Target, the endoribonuclease YoeB from Selenomonas: MKVDNIVFTPESKSDLEYWRSIQAWKTMDRIKALIQDTVQNGYGGIGKPEPLKEKRFQGSWSKRINKEHRLIFRIRNNTLEIVSCRTHYGR

Starting binder, a nanobody (VHH) numbered sequentially along its chain: QVQLVETGGGLVQPGGSLRLSCTASGFFSIAIKMTWYRQAPGKQRELVAVIRLSGGETNYTDSVRGRFTISRDNTKNMVYLQMNSLKPEDTAVYYCNVNDSGSWGQGTQVTVSS

The site combined helical residues of the target (L16, E17, R20, M28, I31, K32, I35, Q36, V39, Q40) with strand residues N5, I6 and F8 and the N-terminal loop, M1 to D4. In the starting binder, CDR1 residues F27, F28, I30 and I32 lay across this surface. From CDR2, L53 packed against target Q36, V39 and Q40, while R52 formed a salt bridge with target D4 near the like charge of K2.

All complexes here were modeled, so every structure and binding outcome is a prediction rather than a measurement. Each variant was made from, and compared with, the best design so far, called the template.

## Variant 1

S29->G/L53->P made predicted binding much weaker. Binder S29 in CDR1 had only grazed target K32, whereas L53 had packed on Q36, V39 and Q40 and hydrogen-bonded to Q40 through its backbone. The variant could not be placed reliably on the target. Glycine loosens a backbone and proline restricts it, so either could have disturbed its loop.

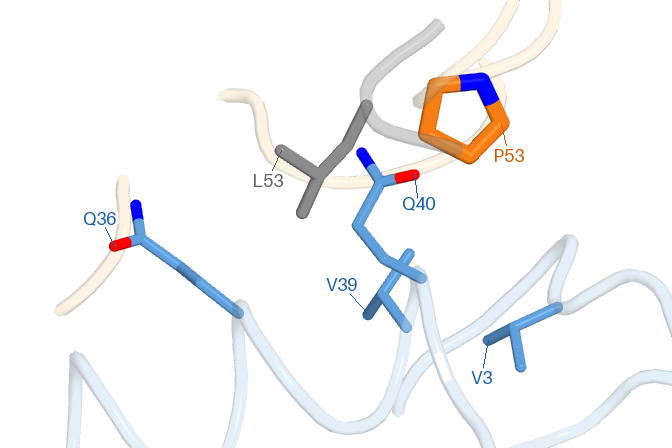
L53->P near target Q36, V39 and Q40, with the old side chain in gray, the new one in orange and target residues in blue. Each close-up shows one of several predicted models, with close polar atoms joined by dashes; a bond that most other predictions lack is treated as absent in the text.

## Variant 2

With F27->V/E57->R, predicted binding was essentially unchanged, and the template was kept. Binder F27 had covered target L16, R20 and M28, but the smaller valine reached only R20. In CDR2, E57 had made no lasting contact, while arginine formed a salt bridge with target D4 and lay against the positive K2. Binder S54 also gained contact with target V3. Gains in CDR2 may have offset the lost packing.

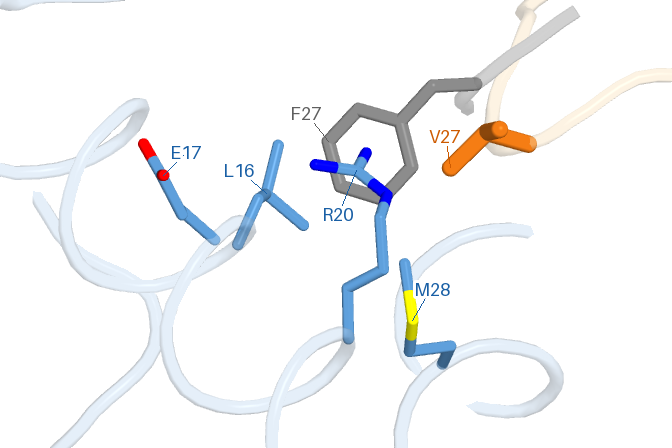
F27->V beside target L16, E17, R20 and M28.

## Variant 3

I32->L gave stronger predicted binding and became the template. Isoleucine at this CDR1 position had packed on target V3, D4 and I6, whereas leucine met N5, I6 and V39. Branching one carbon farther from the backbone apparently let it span strand and helix. Binder S29 gained a backbone hydrogen bond to target K32, and the improvement came despite R52 losing its salt bridge with target D4.

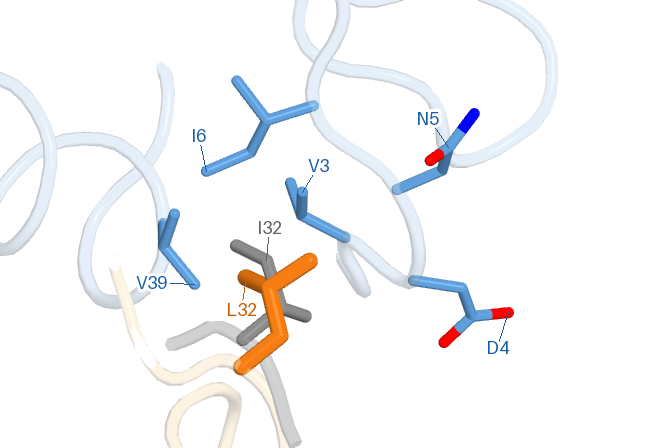
I32->L among target V3, D4, N5, I6 and V39.

## Variant 4

Predicted binding was much weaker after L32->M/L53->I. Methionine kept the contacts of binder L32 and added target D4, and the R52 salt bridge returned. Isoleucine at 53 held target V39 and Q40 but lost Q36, and binder N77 lost a hydrogen bond to target K32. Poorer fit against the helix was a possible cause, though this variant could not separate the two replacements.

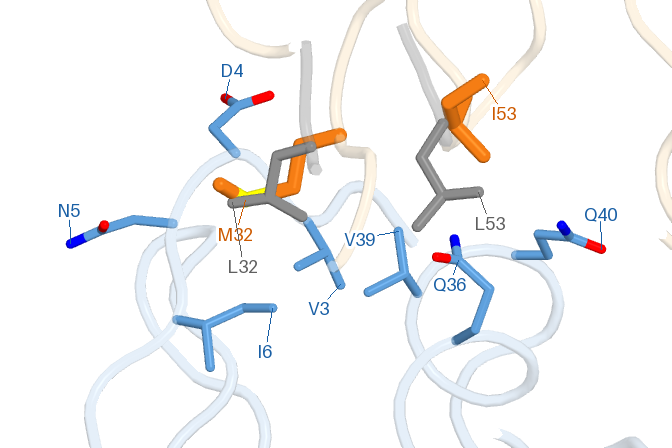
L32->M/L53->I with target D4, N5, I6, Q36, V39 and Q40.

## Variant 5

F28->L left predicted binding far weaker. The binder's phenylalanine had sat among target F8, L16, M28, I31, K32 and I35, a largely nonpolar pocket. Leucine kept only F8, L16 and K32. Being hydrophobic was evidently not enough here, and the broad ring was probably needed to fill the space.

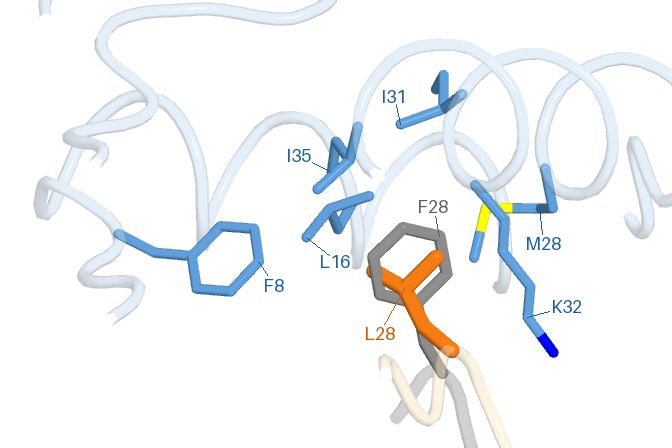
F28->L among target F8, L16, M28, I31, K32 and I35.

## Variant 6

S29->V/M34->S produced stronger predicted binding, and both replacements were carried forward. Binder S29 had made a backbone hydrogen bond to target K32, which valine merely brushed, and binder N77 also lost its hydrogen bond to that lysine. Position 34, also in CDR1, had no persistent target contact as either residue. The contacts did not explain the gain.

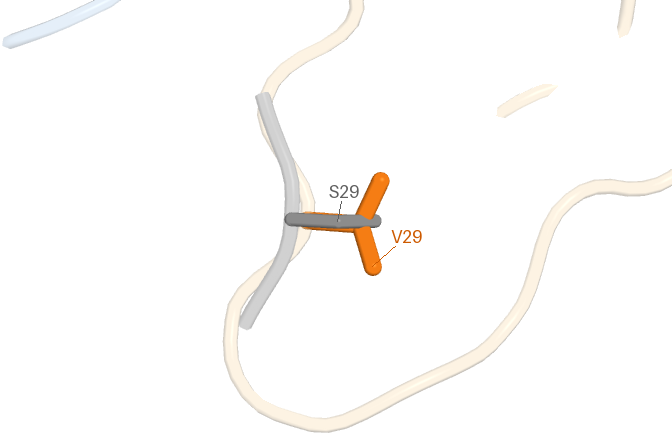
S29->V, with no target residue close enough to be drawn.

## Variant 7

On its own, L53->I made predicted binding much weaker. Binder L53 had rested on target Q36, V39 and Q40, but its isomer only skimmed them. Binder I30 also lost target Q36, and L32 lost a contact it had acquired with target D4. Branching next to the backbone seemed to suit this helix face poorly, which could also account for variant 4.

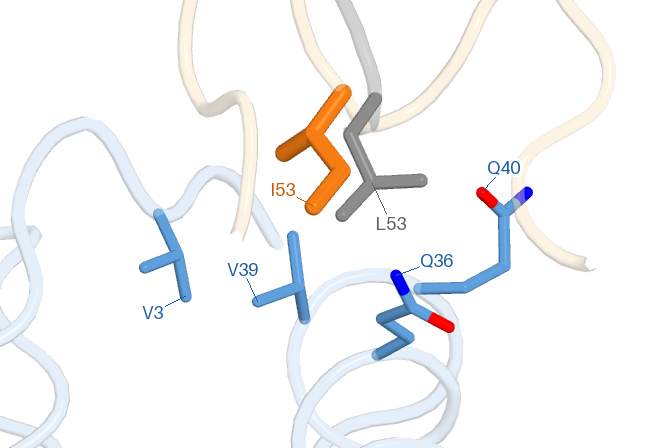
L53->I beside target Q36, V39 and Q40.

## Variant 8

Much weaker predicted binding followed I30->T. Binder I30 had packed on target I6, K32, I35 and Q36, while threonine retained only I6. Threonine branches in the same way but is shorter and carries a hydroxyl, so it probably could neither reach the helix nor complement the nonpolar surface there.

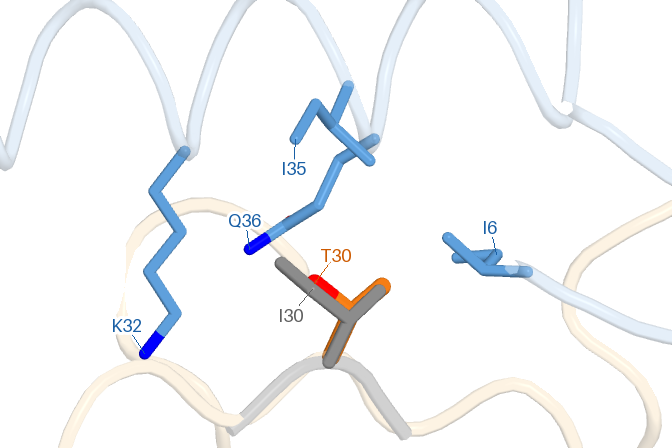
I30->T with target I6, K32, I35 and Q36.

## Variant 9

For L32->K/S54->W, predicted binding was far weaker. The binder's new lysine made no steady contact, giving up target D4, N5, I6 and V39. Tryptophan, replacing a CDR2 serine that had hardly met the target, occupied that same patch along with V3. The binder shifted, with F27 leaving target L16 and M28 and I30 leaving target I6. Covering the patch from another position apparently did not compensate for displacing CDR1.

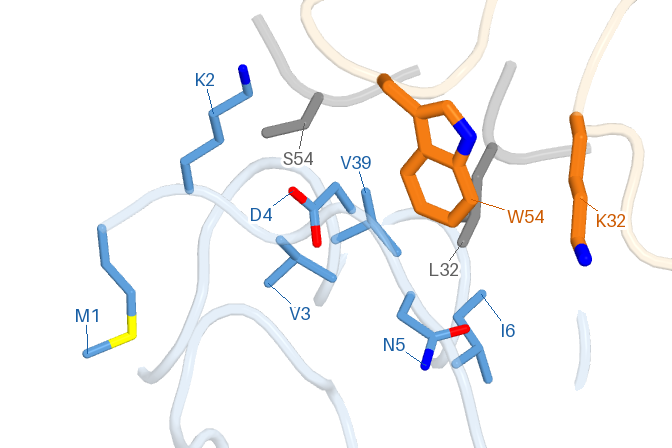
L32->K/S54->W near target V3, D4, N5, I6 and V39.

## Variant 10

The pair F28->Y/L53->F gave much weaker predicted binding. Tyrosine hydrogen-bonded to the backbone of target M28 and K32 but lost the packing that binder F28 had made on I31 and I35. Phenylalanine at 53 only grazed target Q40, losing leucine's hold on the helix, and binder I30 lost target Q36. Either replacement could have contributed, since both gave up nonpolar contact.

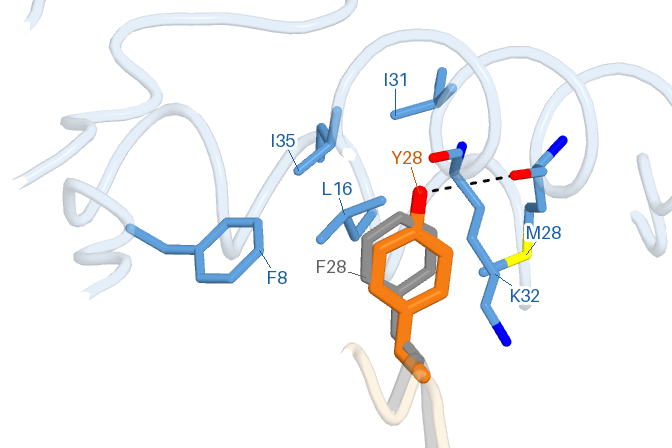
F28->Y among target F8, L16, M28, I31, K32 and I35.

## Variant 11

Predicted binding was weaker with F28->Y/S54->L. Binder Y28 made the same two hydrogen bonds and this time kept target I31, but again lost I35, while binder I30 again lost target Q36. Leucine at 54 packed on target K2 and V39, which serine had scarcely reached. The recurring losses suggested that the hydroxyl seated the ring less well, although tyrosine was never tested alone.

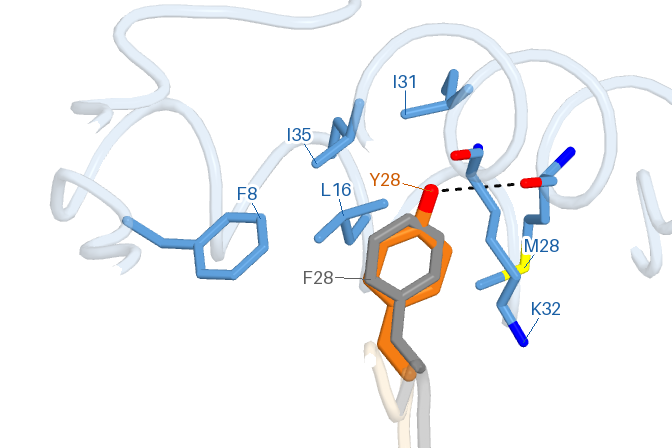
F28->Y with target F8, L16, M28, I31, K32 and I35.

## Variant 12

V29->Y/L32->P/D100->G resulted in far weaker predicted binding. Binder Y29 made a backbone hydrogen bond to target K32, which valine had just brushed. Proline kept the contacts of L32 and added target V3, while position 100 in CDR3 stayed off the target. Binder R52 regained its salt bridge, but L53 lost its packing on target Q40. These contacts hardly explained so large a drop, though proline may have strained CDR1.

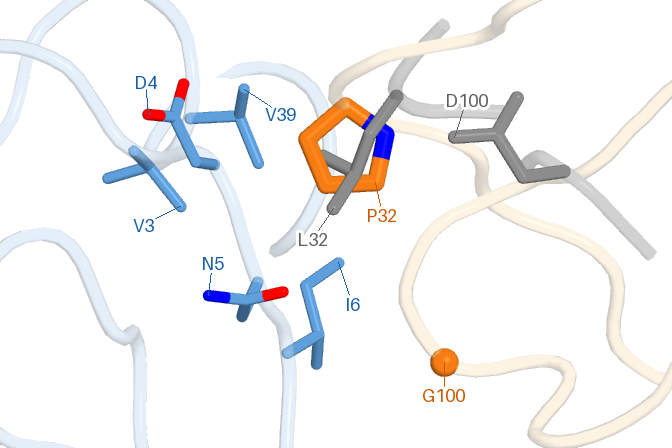
L32->P/D100->G, with target V3, D4, N5, I6 and V39 drawn.

## Variant 13

With I30->E, predicted binding became much weaker. Glutamate kept none of isoleucine's contacts with target I6, K32, I35 and Q36, and formed no salt bridge with that lysine. The binder moved, so that F28 left target L16 and M28, and F27 traded target R20 for F8 and K32. Burying a charge is costly, and together with variant 8 this pointed to a need for a nonpolar side chain at 30.

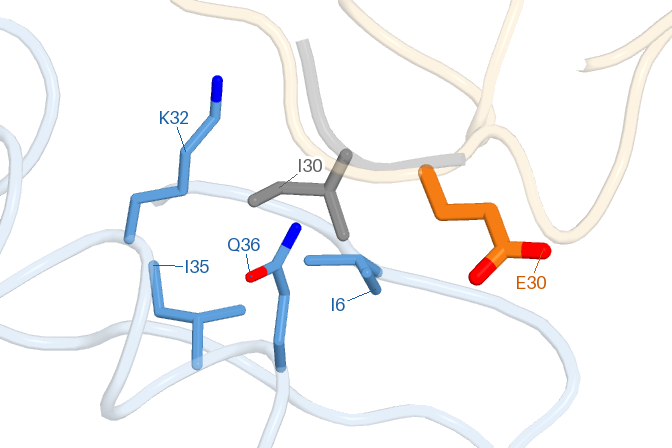
I30->E beside target I6, K32, I35 and Q36.

## Variant 14

Stronger predicted binding came with V29->I/G56->N/D100->E, and all three replacements entered the template. In CDR2, asparagine formed a hydrogen bond to target Q40 where glycine had made no steady contact. Binder I29 grazed target K32 as valine had, position 100 remained away from the target, and L32 lost target D4. The new pairing with Q40 was a plausible source of the gain, but it was not isolated.

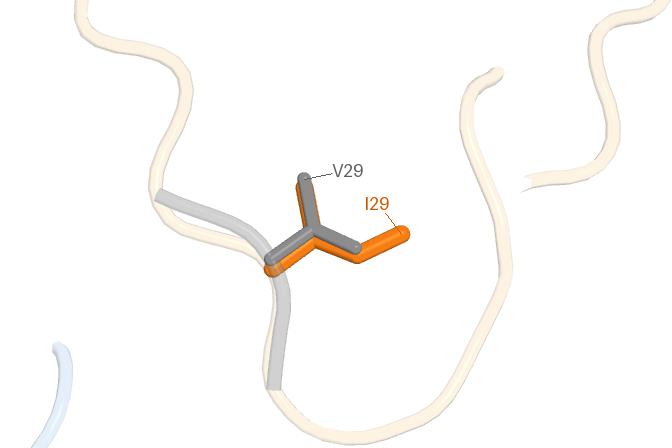
V29->I, with no target residue near enough to be drawn.

## Variant 15

L32->Y/L53->F made predicted binding far weaker. Binder L32 had packed on target N5, I6 and V39, and L53 on Q36, V39 and Q40. With rings at both positions, no dependable binding arrangement emerged. Two larger side chains may have been too much for the space around target V39.

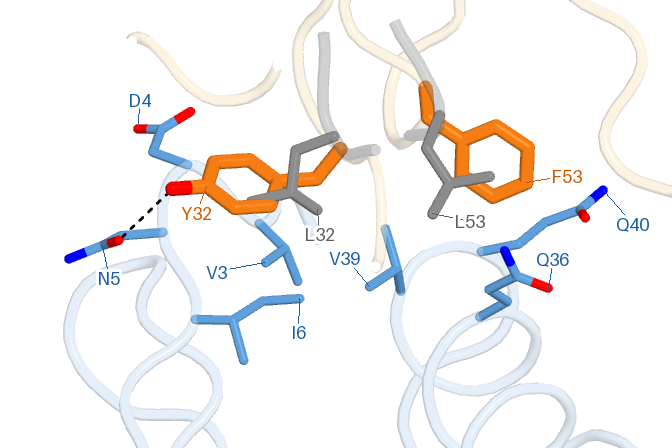
L32->Y/L53->F near target N5, I6, Q36, V39 and Q40.

## Variant 16

After L32->I/S54->P, predicted binding was much weaker. Isoleucine kept the contacts of binder L32 and added target V3. Proline packed on target Q40, whereas serine had lightly touched M1, K2, V3 and V39. Binder L53 lost both its packing and its hydrogen bond to Q40, and I30 lost target Q36, though the R52 salt bridge reappeared. Proline may have reshaped CDR2, but the replacement at 32 also reversed an earlier gain.

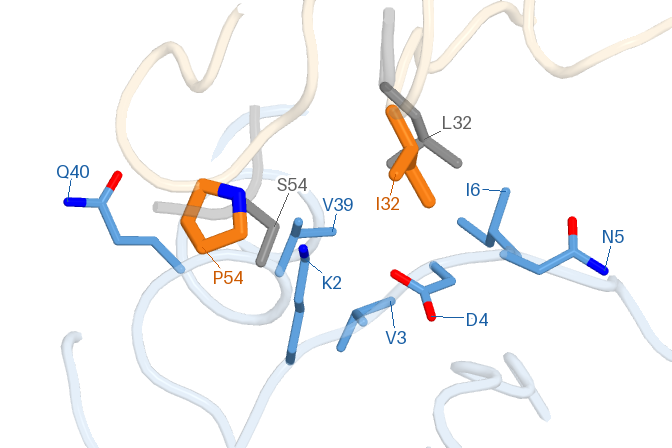
L32->I/S54->P with target V3, N5, I6, V39 and Q40.

## Variant 17

Predicted binding was far weaker for I29->K/L32->F. Binder I29 had lain at the edge of target K32, and L32 had packed on N5, I6 and V39. The modeled complex was too uncertain to assign new contacts. A ring at 32 may have been too bulky, as suspected in variant 15, and lysine at 29 may have repelled the target's lysine.

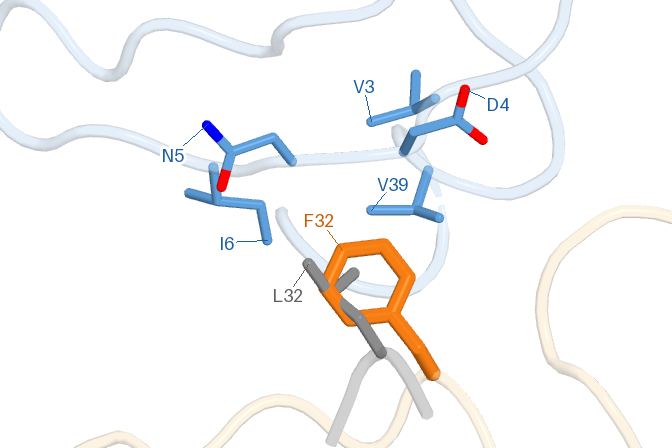
L32->F beside target V3, D4, N5, I6 and V39.

## The final design and what the target wants

Variant 14 was the best overall: QVQLVETGGGLVQPGGSLRLSCTASGFFIIALKSTWYRQAPGKQRELVAVIRLSGNETNYTDSVRGRFTISRDNTKNMVYLQMNSLKPEDTAVYYCNVNESGSWGQGTQVTVSS

It differed from the start by S29->I/I32->L/M34->S/G56->N/D100->E. Its predicted binding was much stronger, and its interface was modeled with confidence.

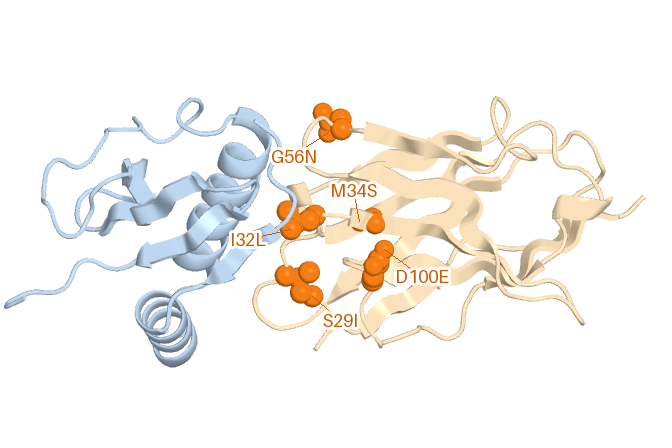
The whole final complex, with the target in pale blue, the binder in pale orange and the side chains that differ from the start as orange spheres.

The predictions favored closely fitting nonpolar side chains at four binder positions. These were phenylalanine at 28 in the pocket around target F8, L16 and I35, isoleucine at 30 against target I6 and the adjacent helix, leucine at 32 between target I6 and V39, and leucine at 53 on target Q36, V39 and Q40. Shape mattered, since simply exchanging leucine and isoleucine changed the outcome at both 32 and 53.

The rim appeared more flexible. Binder F27 covered target L16, E17, R20 and M28, though valine was tolerated there alongside E57->R. The final design also paired N56 with target Q40 and E57 with target K2, and rested framework N74 on target Q36. Valine and isoleucine at 29 each accompanied a gain, while the R52 salt bridge with target D4 seemed dispensable.

The clearest replacements to avoid, by these predictions, were leucine at 28, threonine or glutamate at 30, and isoleucine at 53. Tyrosine at 28, aromatic rings at 32 or 53, lysine at 32 and proline at 32, 53 or 54 were also disfavored, though only in combination with other replacements.